Scientist: An arginine in a target loop sits among residues from both antibody chains. The target is a carrier domain-containing protein from Ereboglobus: MSPQQPDTNPSEKLSRYEPEVREAYARYCETGDVDAVQIVIIAMVREHLPKPSDAPITDEQKLVEDLGYDSLAVAEVVFAIEDTFGLRIETSEIMQISTVGSLKEFIAKKLGPKNE

The starting antibody Fv, numbered sequentially along each chain, is: VH: EVQLQESGPSLVKPSQTLSLTCSVTGDSIFLHEWSWIRKFPGNKLEYMGYIAVDGGPKYHPSLKSRISITRDTSKNQHYLQLSSVTTEDTATYYCANATMRYWGEGTLVTVSA VL: DIVLTQSPATLSVTPGDSVSLSCRASQSVLFFLHWYQQKSHESPRLLIKYTALKASGIPSRFSGSGSGTDFTLSINSVETEDFGMYFCQQDFEGTATFGGGTKLEIK

A model of the two together, with the target as the first chain:
Amino acid sequence: MSPQQPDTNPSEKLSRYEPEVREAYARYCETGDVDAVQIVIIAMVREHLPKPSDAPITDEQKLVEDLGYDSLAVAEVVFAIEDTFGLRIETSEIMQISTVGSLKEFIAKKLGPKNE
Amino acid sequence: EVQLQESGPSLVKPSQTLSLTCSVTGDSIFLHEWSWIRKFPGNKLEYMGYIAVDGGPKYHPSLKSRISITRDTSKNQHYLQLSSVTTEDTATYYCANATMRYWGEGTLVTVSA
Amino acid sequence: DIVLTQSPATLSVTPGDSVSLSCRASQSVLFFLHWYQQKSHESPRLLIKYTALKASGIPSRFSGSGSGTDFTLSINSVETEDFGMYFCQQDFEGTATFGGGTKLEIK
């Protein structure tokens, strides 16, 4: 394992996730494919459900009202996202995110290349 | 494992520009956000700012007129410039990732005539 | 600016003791309160994010609690490697700010 080399170990951060999720993260790290990030975000939202569930997660679902997120669950998923993608999510931004779709859109916008 | 290392001069004269480099290994800086923090004598820590994924910086308001955080993704480095320094800018300067989980070793910069 | 006041300034203990370190904010920061450790001649190390979430690799003896303005870092059964400085930090509103630190030292 070569954790010291850039881009040679992108999937290790998500070792507990399904292979599809790890592959999507690796694709993002290798190519900047922001659409692959959507797969990772959904997996992270599922992982941090206060009441575990295999039910489909849709963009229209509200994190708090529909998925049962409380302050701790929000903090957990935000921390996981910040750590995985190496970015800072401002408090004002966290407070504006209400649905799974708005979370996905927000992260994609944060990570999208403005110069591409 | 992500590793960060600060480099630059340890002594800077008042009114000059302090310039520091953060070299990152174990991850690419292109798709991530990176921060600068300083620790004054007396253990006072100050968050200085960060550079976002899109290359746009965000700065502490008190430093906004004097600070520049930039990057060079081809060298896997990001940079701090602080202009018009005074003796009150003497501190240990750290670079860190956006979540401040990974920190550099820190470099002491003394501002003195 | 939100001021974070840490107490006590110094805490002298024997290895094996359990301790609590306090951080009080001048106004509510909700759960946006984080803890760092800095040992002599080392860089700061993230311990706890968002009040209670241990960073990867942090021993189970560390835990965080609190909300709003009053936060606590607890260390169950202090070990010799735990001595050093502990800082709280908030990023709820305005510029992120740090507390003045608590020095944990051997009695």

Colleague: That is Arg88. Every structure and binding effect here comes from computation, not measurement. I give binder residues their chain; the rest belong to the target.

Scientist: The first round changes heavy-chain histidine 32 to glutamine and light-chain lysine 54 to arginine. The histidine rests on Gly86; the lysine grazes Phe79. Positive, negative or null for affinity?

Colleague: Positive, the predictions say, so this becomes the current lead. Both new residues make only glancing contact, but the pose shifts and heavy-chain Tyr50 settles against Glu90, which may help.

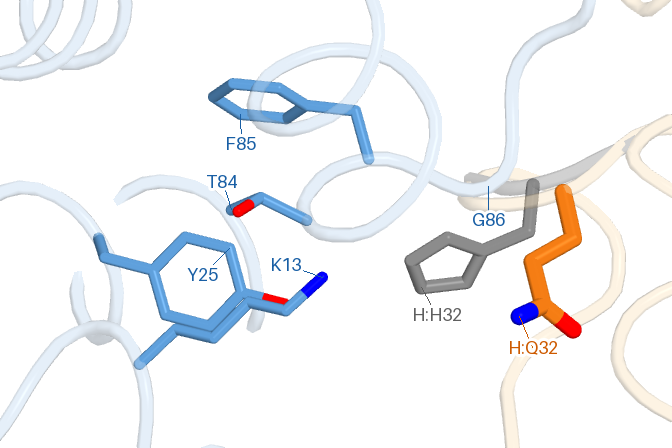
Heavy-chain histidine 32 to glutamine near Gly86, with the old side chain gray, the new orange and target residues blue. Throughout, dashed lines are the polar contacts of just the one model drawn; only those that persist from model to model count as bonds in the text.

Scientist: Next, heavy-chain glutamate 33 to tryptophan and light-chain phenylalanine 31 to histidine. The glutamate touches Leu87 and hydrogen-bonds to Arg88's backbone; the phenylalanine covers Ser71 and Ala75. Better binder, worse or equivalent?

Colleague: Predicted far worse, with no reliable pose. Tryptophan may crowd the loop, and histidine is a more polar cover for Ala75.

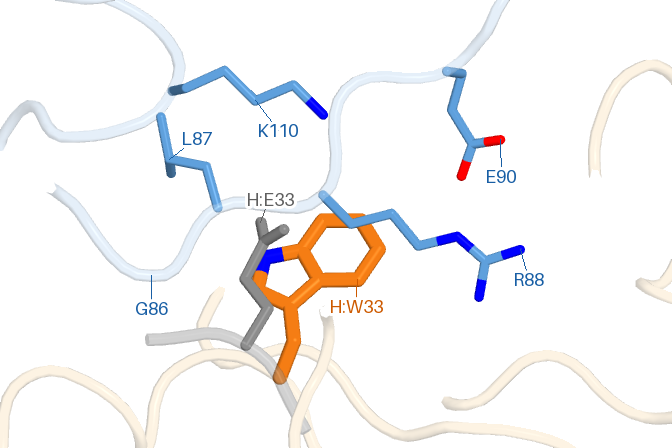
Heavy-chain glutamate 33 to tryptophan beside Leu87 and Arg88.

Scientist: Take heavy-chain tyrosine 50 to aspartate, valine 53 to phenylalanine and aspartate 54 to threonine, plus light-chain alanine 55 to isoleucine. Only the tyrosine has substantial contacts, with Arg88 and Glu90. Does binding stay intact?

Colleague: No, predicted binding weakens. The new aspartate pairs with Arg88, phenylalanine reaches Leu111 and isoleucine meets Phe79. Losing the Glu90 hydrogen bond and light-chain Lys49's salt bridge to Glu82 may outweigh those gains.

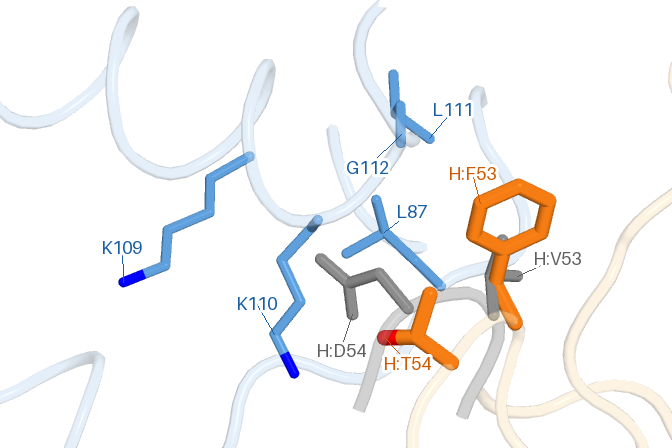
Heavy-chain valine 53 to phenylalanine and aspartate 54 to threonine near Lys110 and Leu111.

Scientist: Rate heavy-chain phenylalanine 30 to asparagine and tyrosine 50 to lysine, with light-chain leucine 53 to aspartate and aspartate 91 to tryptophan. The tyrosine and aspartate hold Arg88; the leucine lies on Ala75, Glu76 and Phe79.

Colleague: Strongly negative in the model, which cannot place the antibody confidently. Lysine beside Arg88 and aspartate beside Glu76 could both be repelled.

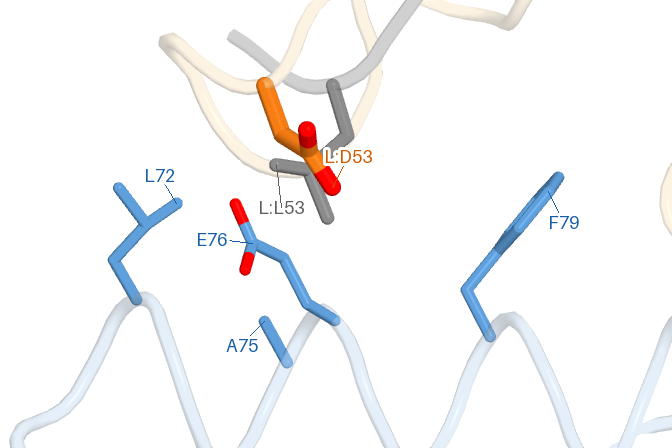
Light-chain leucine 53 to aspartate near Glu76 and Phe79.

Scientist: Evaluate heavy-chain phenylalanine 30 to glutamine, glutamate 33 to tyrosine and alanine 98 to arginine, with light-chain phenylalanine 92 to serine. The glutamate and alanine adjoin Arg88; the light-chain ring touches Thr91.

Colleague: A far worse binder by prediction, without a dependable pose. Removing an acid and adding a positive charge beside Arg88 plausibly contributes.

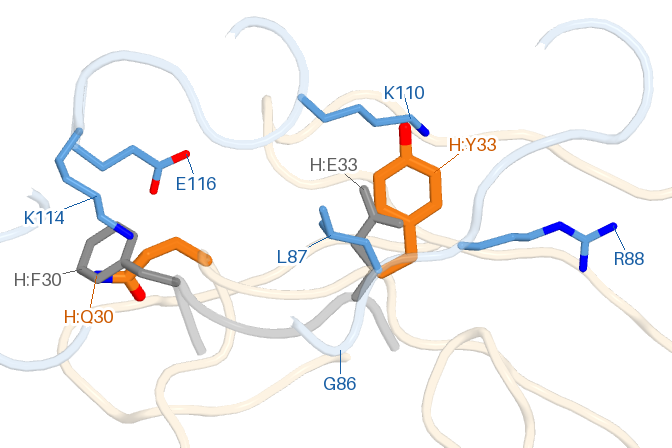
Heavy-chain glutamate 33 to tyrosine and phenylalanine 30 to glutamine, overlaid on the current lead's pose near Leu87, Arg88 and Lys110.

Scientist: Does binding survive heavy-chain glutamate 33 to aspartate and threonine 99 to lysine, with light-chain phenylalanine 31 to threonine and phenylalanine 32 to histidine? In order, they touch Leu87, Glu82, Ala75 and Ile94.

Colleague: No, predicted binding falls sharply and no clear pose emerges. Aspartate keeps the charge but may fall short of the loop, and both light-chain substitutions give up hydrophobic surface.

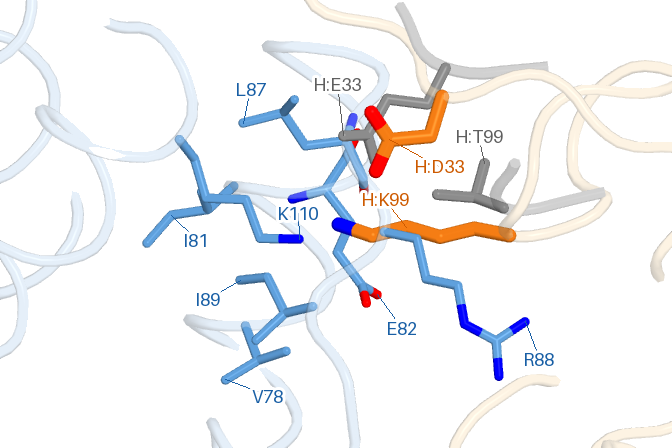
Heavy-chain glutamate 33 to aspartate and threonine 99 to lysine, overlaid on the current lead's pose near Glu82 and Arg88.

Scientist: Rate heavy-chain leucine 31 to phenylalanine and aspartate 54 to threonine, with light-chain tyrosine 50 to glycine and arginine 54 to serine. The leucine grazes Gly86; the tyrosine covers Ala75, Val78 and Phe79 and hydrogen-bonds to Glu82.

Colleague: Null, most likely, so the current lead stays. Glycine surrenders nearly all those contacts, but the pose shifts and phenylalanine lies along Thr84, Phe85 and Gly86, perhaps compensating.

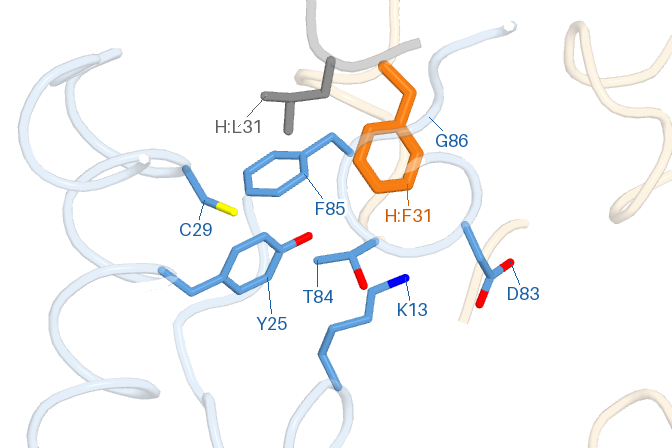
Heavy-chain leucine 31 to phenylalanine beside Thr84, Phe85 and Gly86.

Scientist: Evaluate heavy-chain valine 53 to isoleucine, with light-chain tyrosine 50 to aspartate, leucine 53 to glutamine and phenylalanine 92 to leucine. The tyrosine and leucine share Ala75 and Phe79; the phenylalanine touches Thr91.

Colleague: Much worse, as modelled, with the placement uncertain. Polar groups probably suit that hydrophobic patch poorly, and aspartate could repel Glu82.

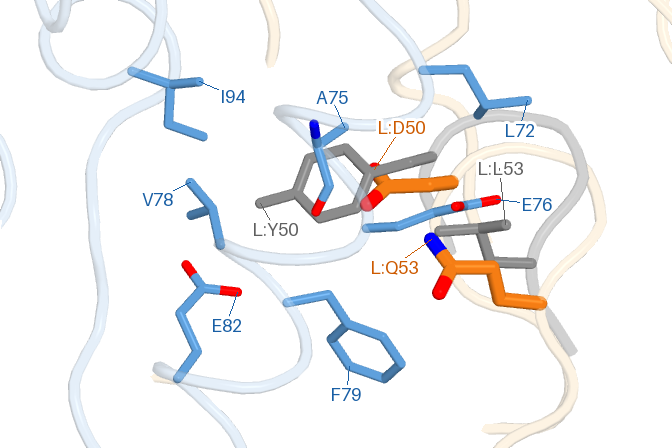
Light-chain tyrosine 50 to aspartate and leucine 53 to glutamine near Phe79 and Glu82.

Scientist: Now heavy-chain leucine 31 to arginine and threonine 99 to serine, with light-chain alanine 52 to serine and aspartate 91 to threonine. The old threonine touches Glu82; the aspartate salt-bridges Arg88. Is binding intact?

Colleague: Yes, and predicted binding improves greatly, making this the current lead. Heavy-chain Arg31 lies against Tyr28 and hydrogen-bonds to Leu111's backbone, heavy-chain Ser99 adds Gly86, and heavy-chain Glu33 pairs with Lys110. Together these may outweigh the lost Arg88 salt bridge.

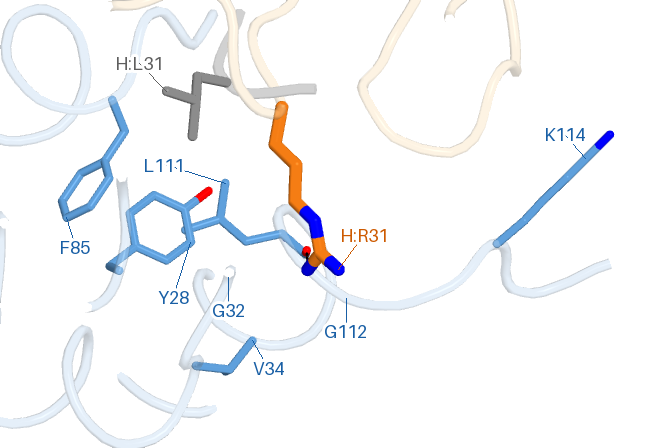
Heavy-chain leucine 31 to arginine near Tyr28 and Leu111.

Scientist: Rate heavy-chain arginine 31 to isoleucine and arginine 101 to serine, with light-chain serine 56 to histidine and phenylalanine 92 to isoleucine. The first arginine holds Tyr28 and Leu111; the second pairs with Asp7 and Asp83.

Colleague: Heavily negative, by prediction. Neither arginine's replacement keeps steady contact, and the pose moves, breaking heavy-chain Glu33's backbone bond to Gly86. Both arginines' reach probably matters.

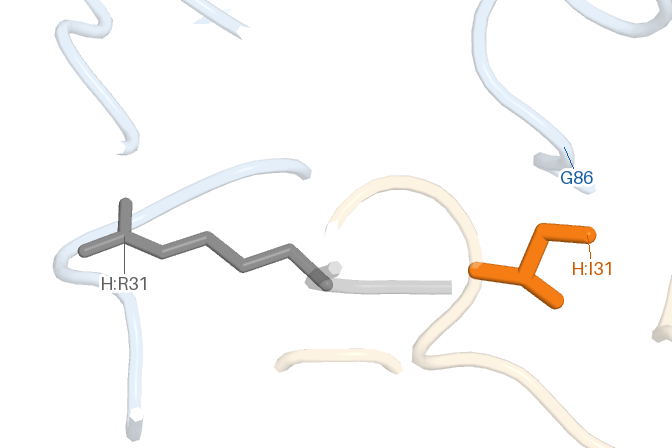
Heavy-chain arginine 31 to isoleucine near Gly86, with the old binder overlaid on the new pose.

Scientist: Evaluate heavy-chain tyrosine 50 to phenylalanine, serine 99 to asparagine and tyrosine 102 to isoleucine, with light-chain threonine 95 to valine. The first tyrosine hydrogen-bonds to Glu90; the serine touches Glu82 and Gly86.

Colleague: A worse binder, computationally. Asparagine bonds to Glu82's backbone, but phenylalanine keeps only Arg88. The missing hydroxyl is a plausible cause, though it isn't tested alone.

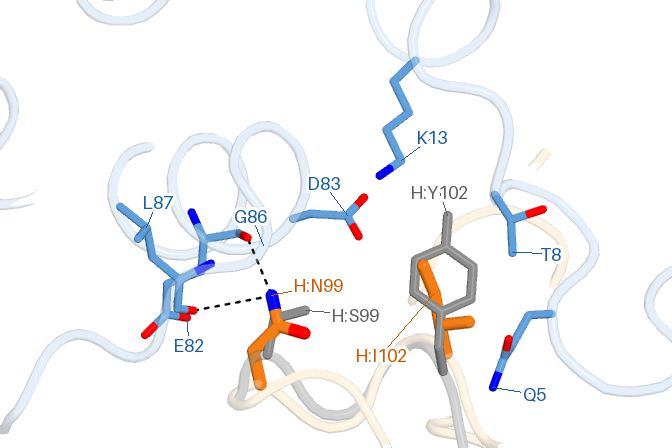
Heavy-chain serine 99 to asparagine and tyrosine 102 to isoleucine near Thr8, Glu82 and Gly86.

Scientist: Does binding withstand heavy-chain glutamate 33 to threonine and alanine 98 to histidine, with light-chain lysine 49 to arginine and tyrosine 50 to tryptophan? The glutamate pairs with Lys110, the alanine touches Arg88, and both light-chain residues bond to Glu82.

Colleague: No, modelled binding suffers badly and the pose shifts. Threonine cannot salt-bridge Lys110, arginine turns to Asp83, and tryptophan loses Val78 and Glu82. Those lost pairings may explain it.

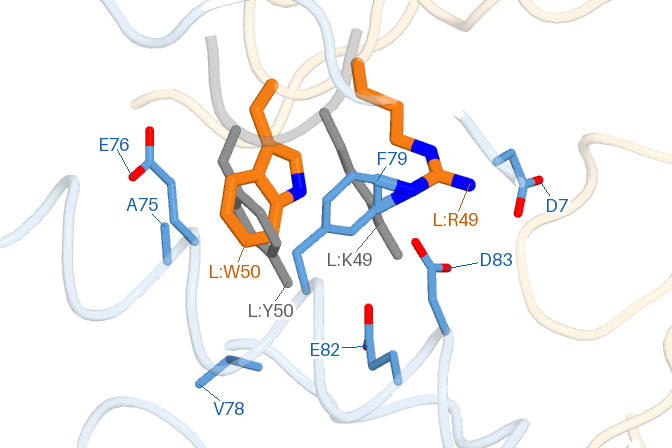
Light-chain tyrosine 50 to tryptophan and lysine 49 to arginine near Phe79, Glu82 and Asp83.

Scientist: Rate heavy-chain aspartate 27 to threonine and alanine 98 to proline, with light-chain tyrosine 50 to histidine and serine 56 to asparagine. The alanine touches Arg88; the tyrosine spans Ala75 to Glu82.

Colleague: Predicted strongly negative. In a shifted pose, proline meets Gly86 and Leu87 instead, while histidine bonds to Ala75's backbone but misses Phe79 and Glu82. Proline may also distort its loop.

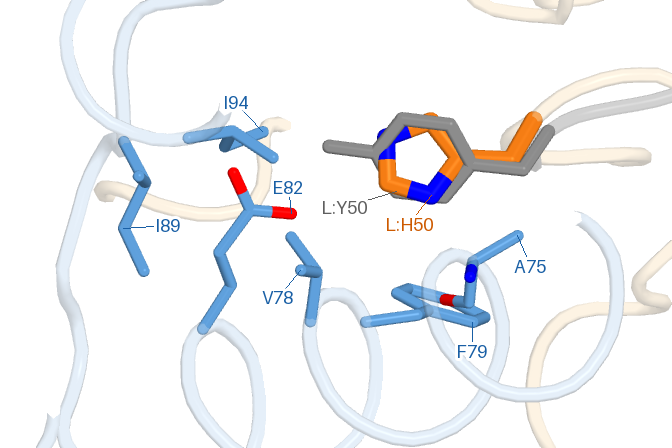
Light-chain tyrosine 50 to histidine near Ala75 and Val78.

Scientist: Evaluate heavy-chain glutamine 32 to threonine, with light-chain lysine 49 to tyrosine, tyrosine 50 to histidine and serine 52 to valine. The glutamine touches Gly86; the lysine and tyrosine engage Phe79 and Glu82.

Colleague: Far worse in prediction, with no trustworthy pose. Replacing both of those Glu82 partners together may be responsible.

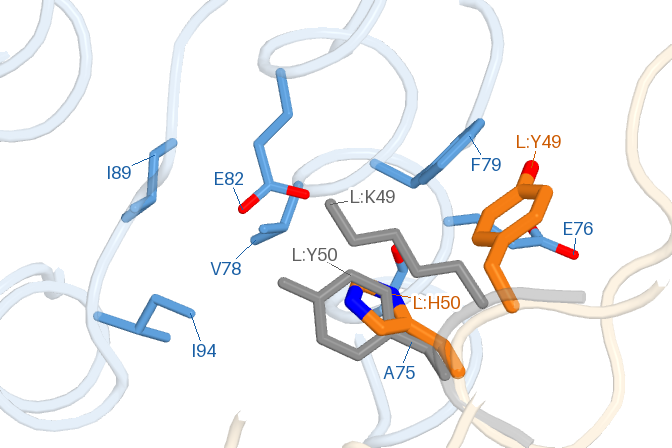
Light-chain tyrosine 50 to histidine and lysine 49 to tyrosine near Phe79 and Glu82.

Scientist: Do heavy-chain glycine 56 to isoleucine, serine 99 to methionine and tyrosine 102 to leucine, with light-chain tyrosine 50 to glutamine, preserve binding? The serine and light-chain tyrosine both touch Glu82.

Colleague: No, expected binding drops steeply. Methionine gains Phe79 and Asp83 but leaves Gly86, and glutamine loses Val78 and Glu82. Contacts with Tyr28 and Glu90 also disappear, suggesting wider disruption.

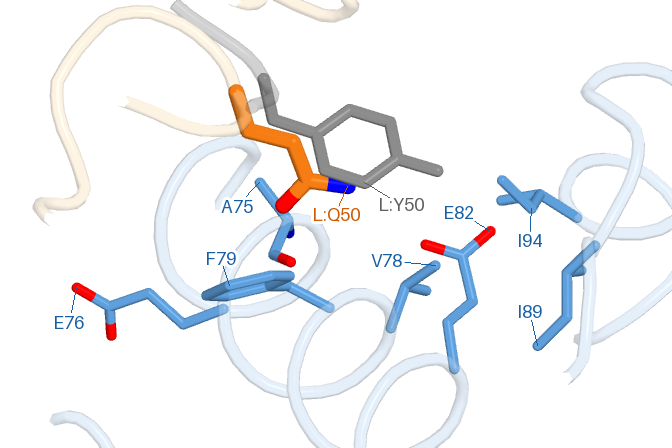
Light-chain tyrosine 50 to glutamine near Ala75 and Phe79.

Scientist: Rate heavy-chain valine 53 to leucine, with light-chain leucine 30 to glutamate, phenylalanine 32 to tyrosine and alanine 96 to aspartate. The valine touches Lys110 and Leu111; the phenylalanine covers Thr91, Ile94 and Met95; the alanine grazes Arg88.

Colleague: Positive, most likely, and this becomes the current lead. The new leucine spans Leu87 and Leu111, tyrosine keeps Thr91 and Ile94, and aspartate salt-bridges Arg88. Hydrophobic fit and charge pairing could both contribute.

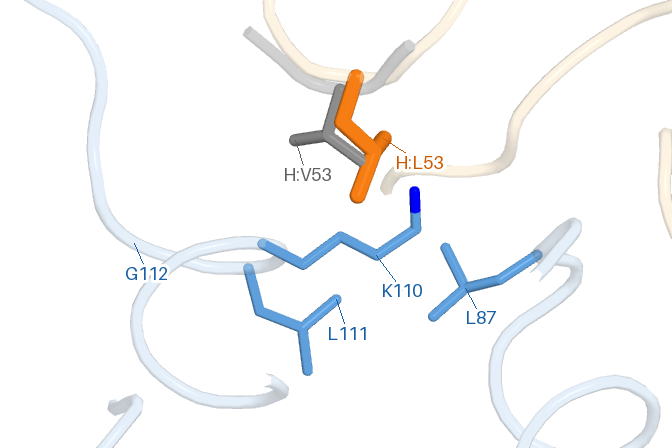
Heavy-chain valine 53 to leucine near Leu87 and Leu111.

Scientist: Evaluate heavy-chain phenylalanine 30 to glycine, tyrosine 50 to aspartate and asparagine 97 to tyrosine, with light-chain tyrosine 50 to serine. The phenylalanine now rests on Tyr28 and Cys29; the old tyrosines hydrogen-bond to Glu90 and Glu82.

Colleague: A far worse predicted binder, lacking a convincing pose. Stripping aromatic rings from separate patches probably removes too much packing.

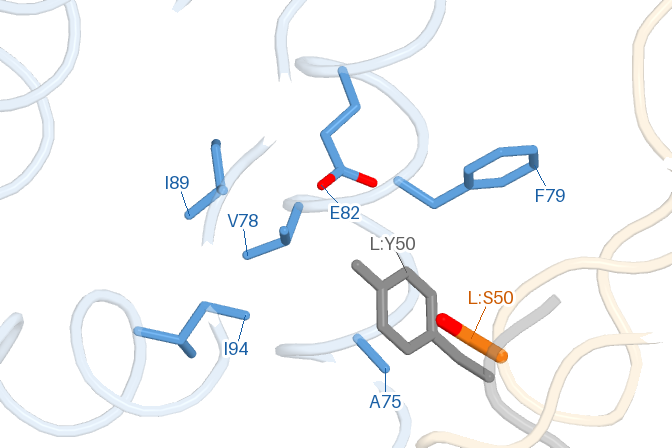
Light-chain tyrosine 50 to serine near Val78, Phe79 and Glu82.

Scientist: Do heavy-chain aspartate 54 to serine and light-chain phenylalanine 92 to leucine leave binding intact? The aspartate has no steady partner; the phenylalanine touches Thr91 and Met95.

Colleague: Yes, predicted binding is essentially untouched, and the current lead stays. Leucine only brushes Thr91, but serine bonds to Lys109's backbone, possibly offsetting that.

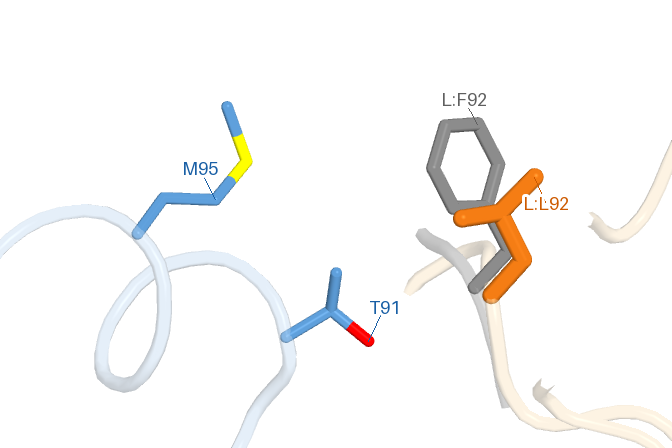
Light-chain phenylalanine 92 to leucine beside Thr91 and Met95.

Scientist: Which design comes out best?

Colleague: The one combining rounds 1, 9 and 16, predicted to bind far better than the start: VH: EVQLQESGPSLVKPSQTLSLTCSVTGDSIFRQEWSWIRKFPGNKLEYMGYIALDGGPKYHPSLKSRISITRDTSKNQHYLQLSSVTTEDTATYYCANASMRYWGEGTLVTVSA VL: DIVLTQSPATLSVTPGDSVSLSCRASQSVEFYLHWYQQKSHESPRLLIKYTSLRASGIPSRFSGSGSGTDFTLSINSVETEDFGMYFCQQTFEGTDTFGGGTKLEIK

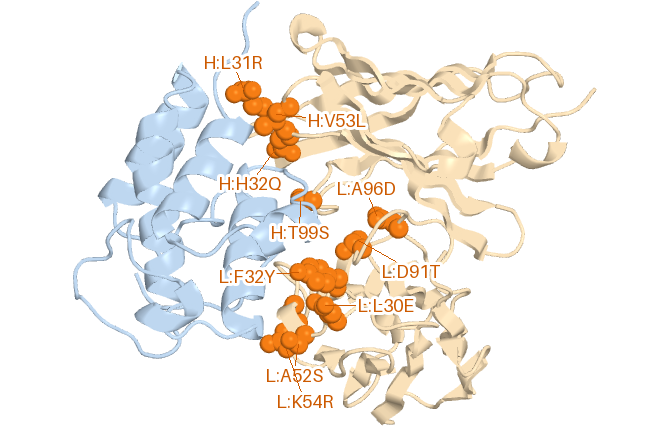
The final complex, target pale blue and binder pale orange, with substituted side chains as orange spheres.

Scientist: So what does this target want?

Colleague: The predictions favor surrounding the Gly86 to Glu90 loop. Heavy-chain Glu33 bonds to its backbone and pairs with Lys110, heavy-chain Tyr50 holds Arg88 and Glu90, and light-chain Asp96 answers Arg88's charge. Heavy-chain positions 98 and 99 seem best kept small.

The helix carrying Phe79 favors aromatic or hydrophobic cover from light-chain Phe31, Tyr50 and Leu53, with light-chain Lys49 and heavy-chain Arg101 meeting Glu82 and Asp83. Around Leu111 the predictions favor heavy-chain Arg31 and Leu53, and over Ile94 a ring at light-chain position 32.

They disfavor replacing heavy-chain Glu33 or Tyr50, adding positive charge beside Arg88, and putting acids against that helix. Replacing light-chain Tyr50 is tolerated only in the glycine round. Since substitutions always come in groups, each individual preference remains an inference.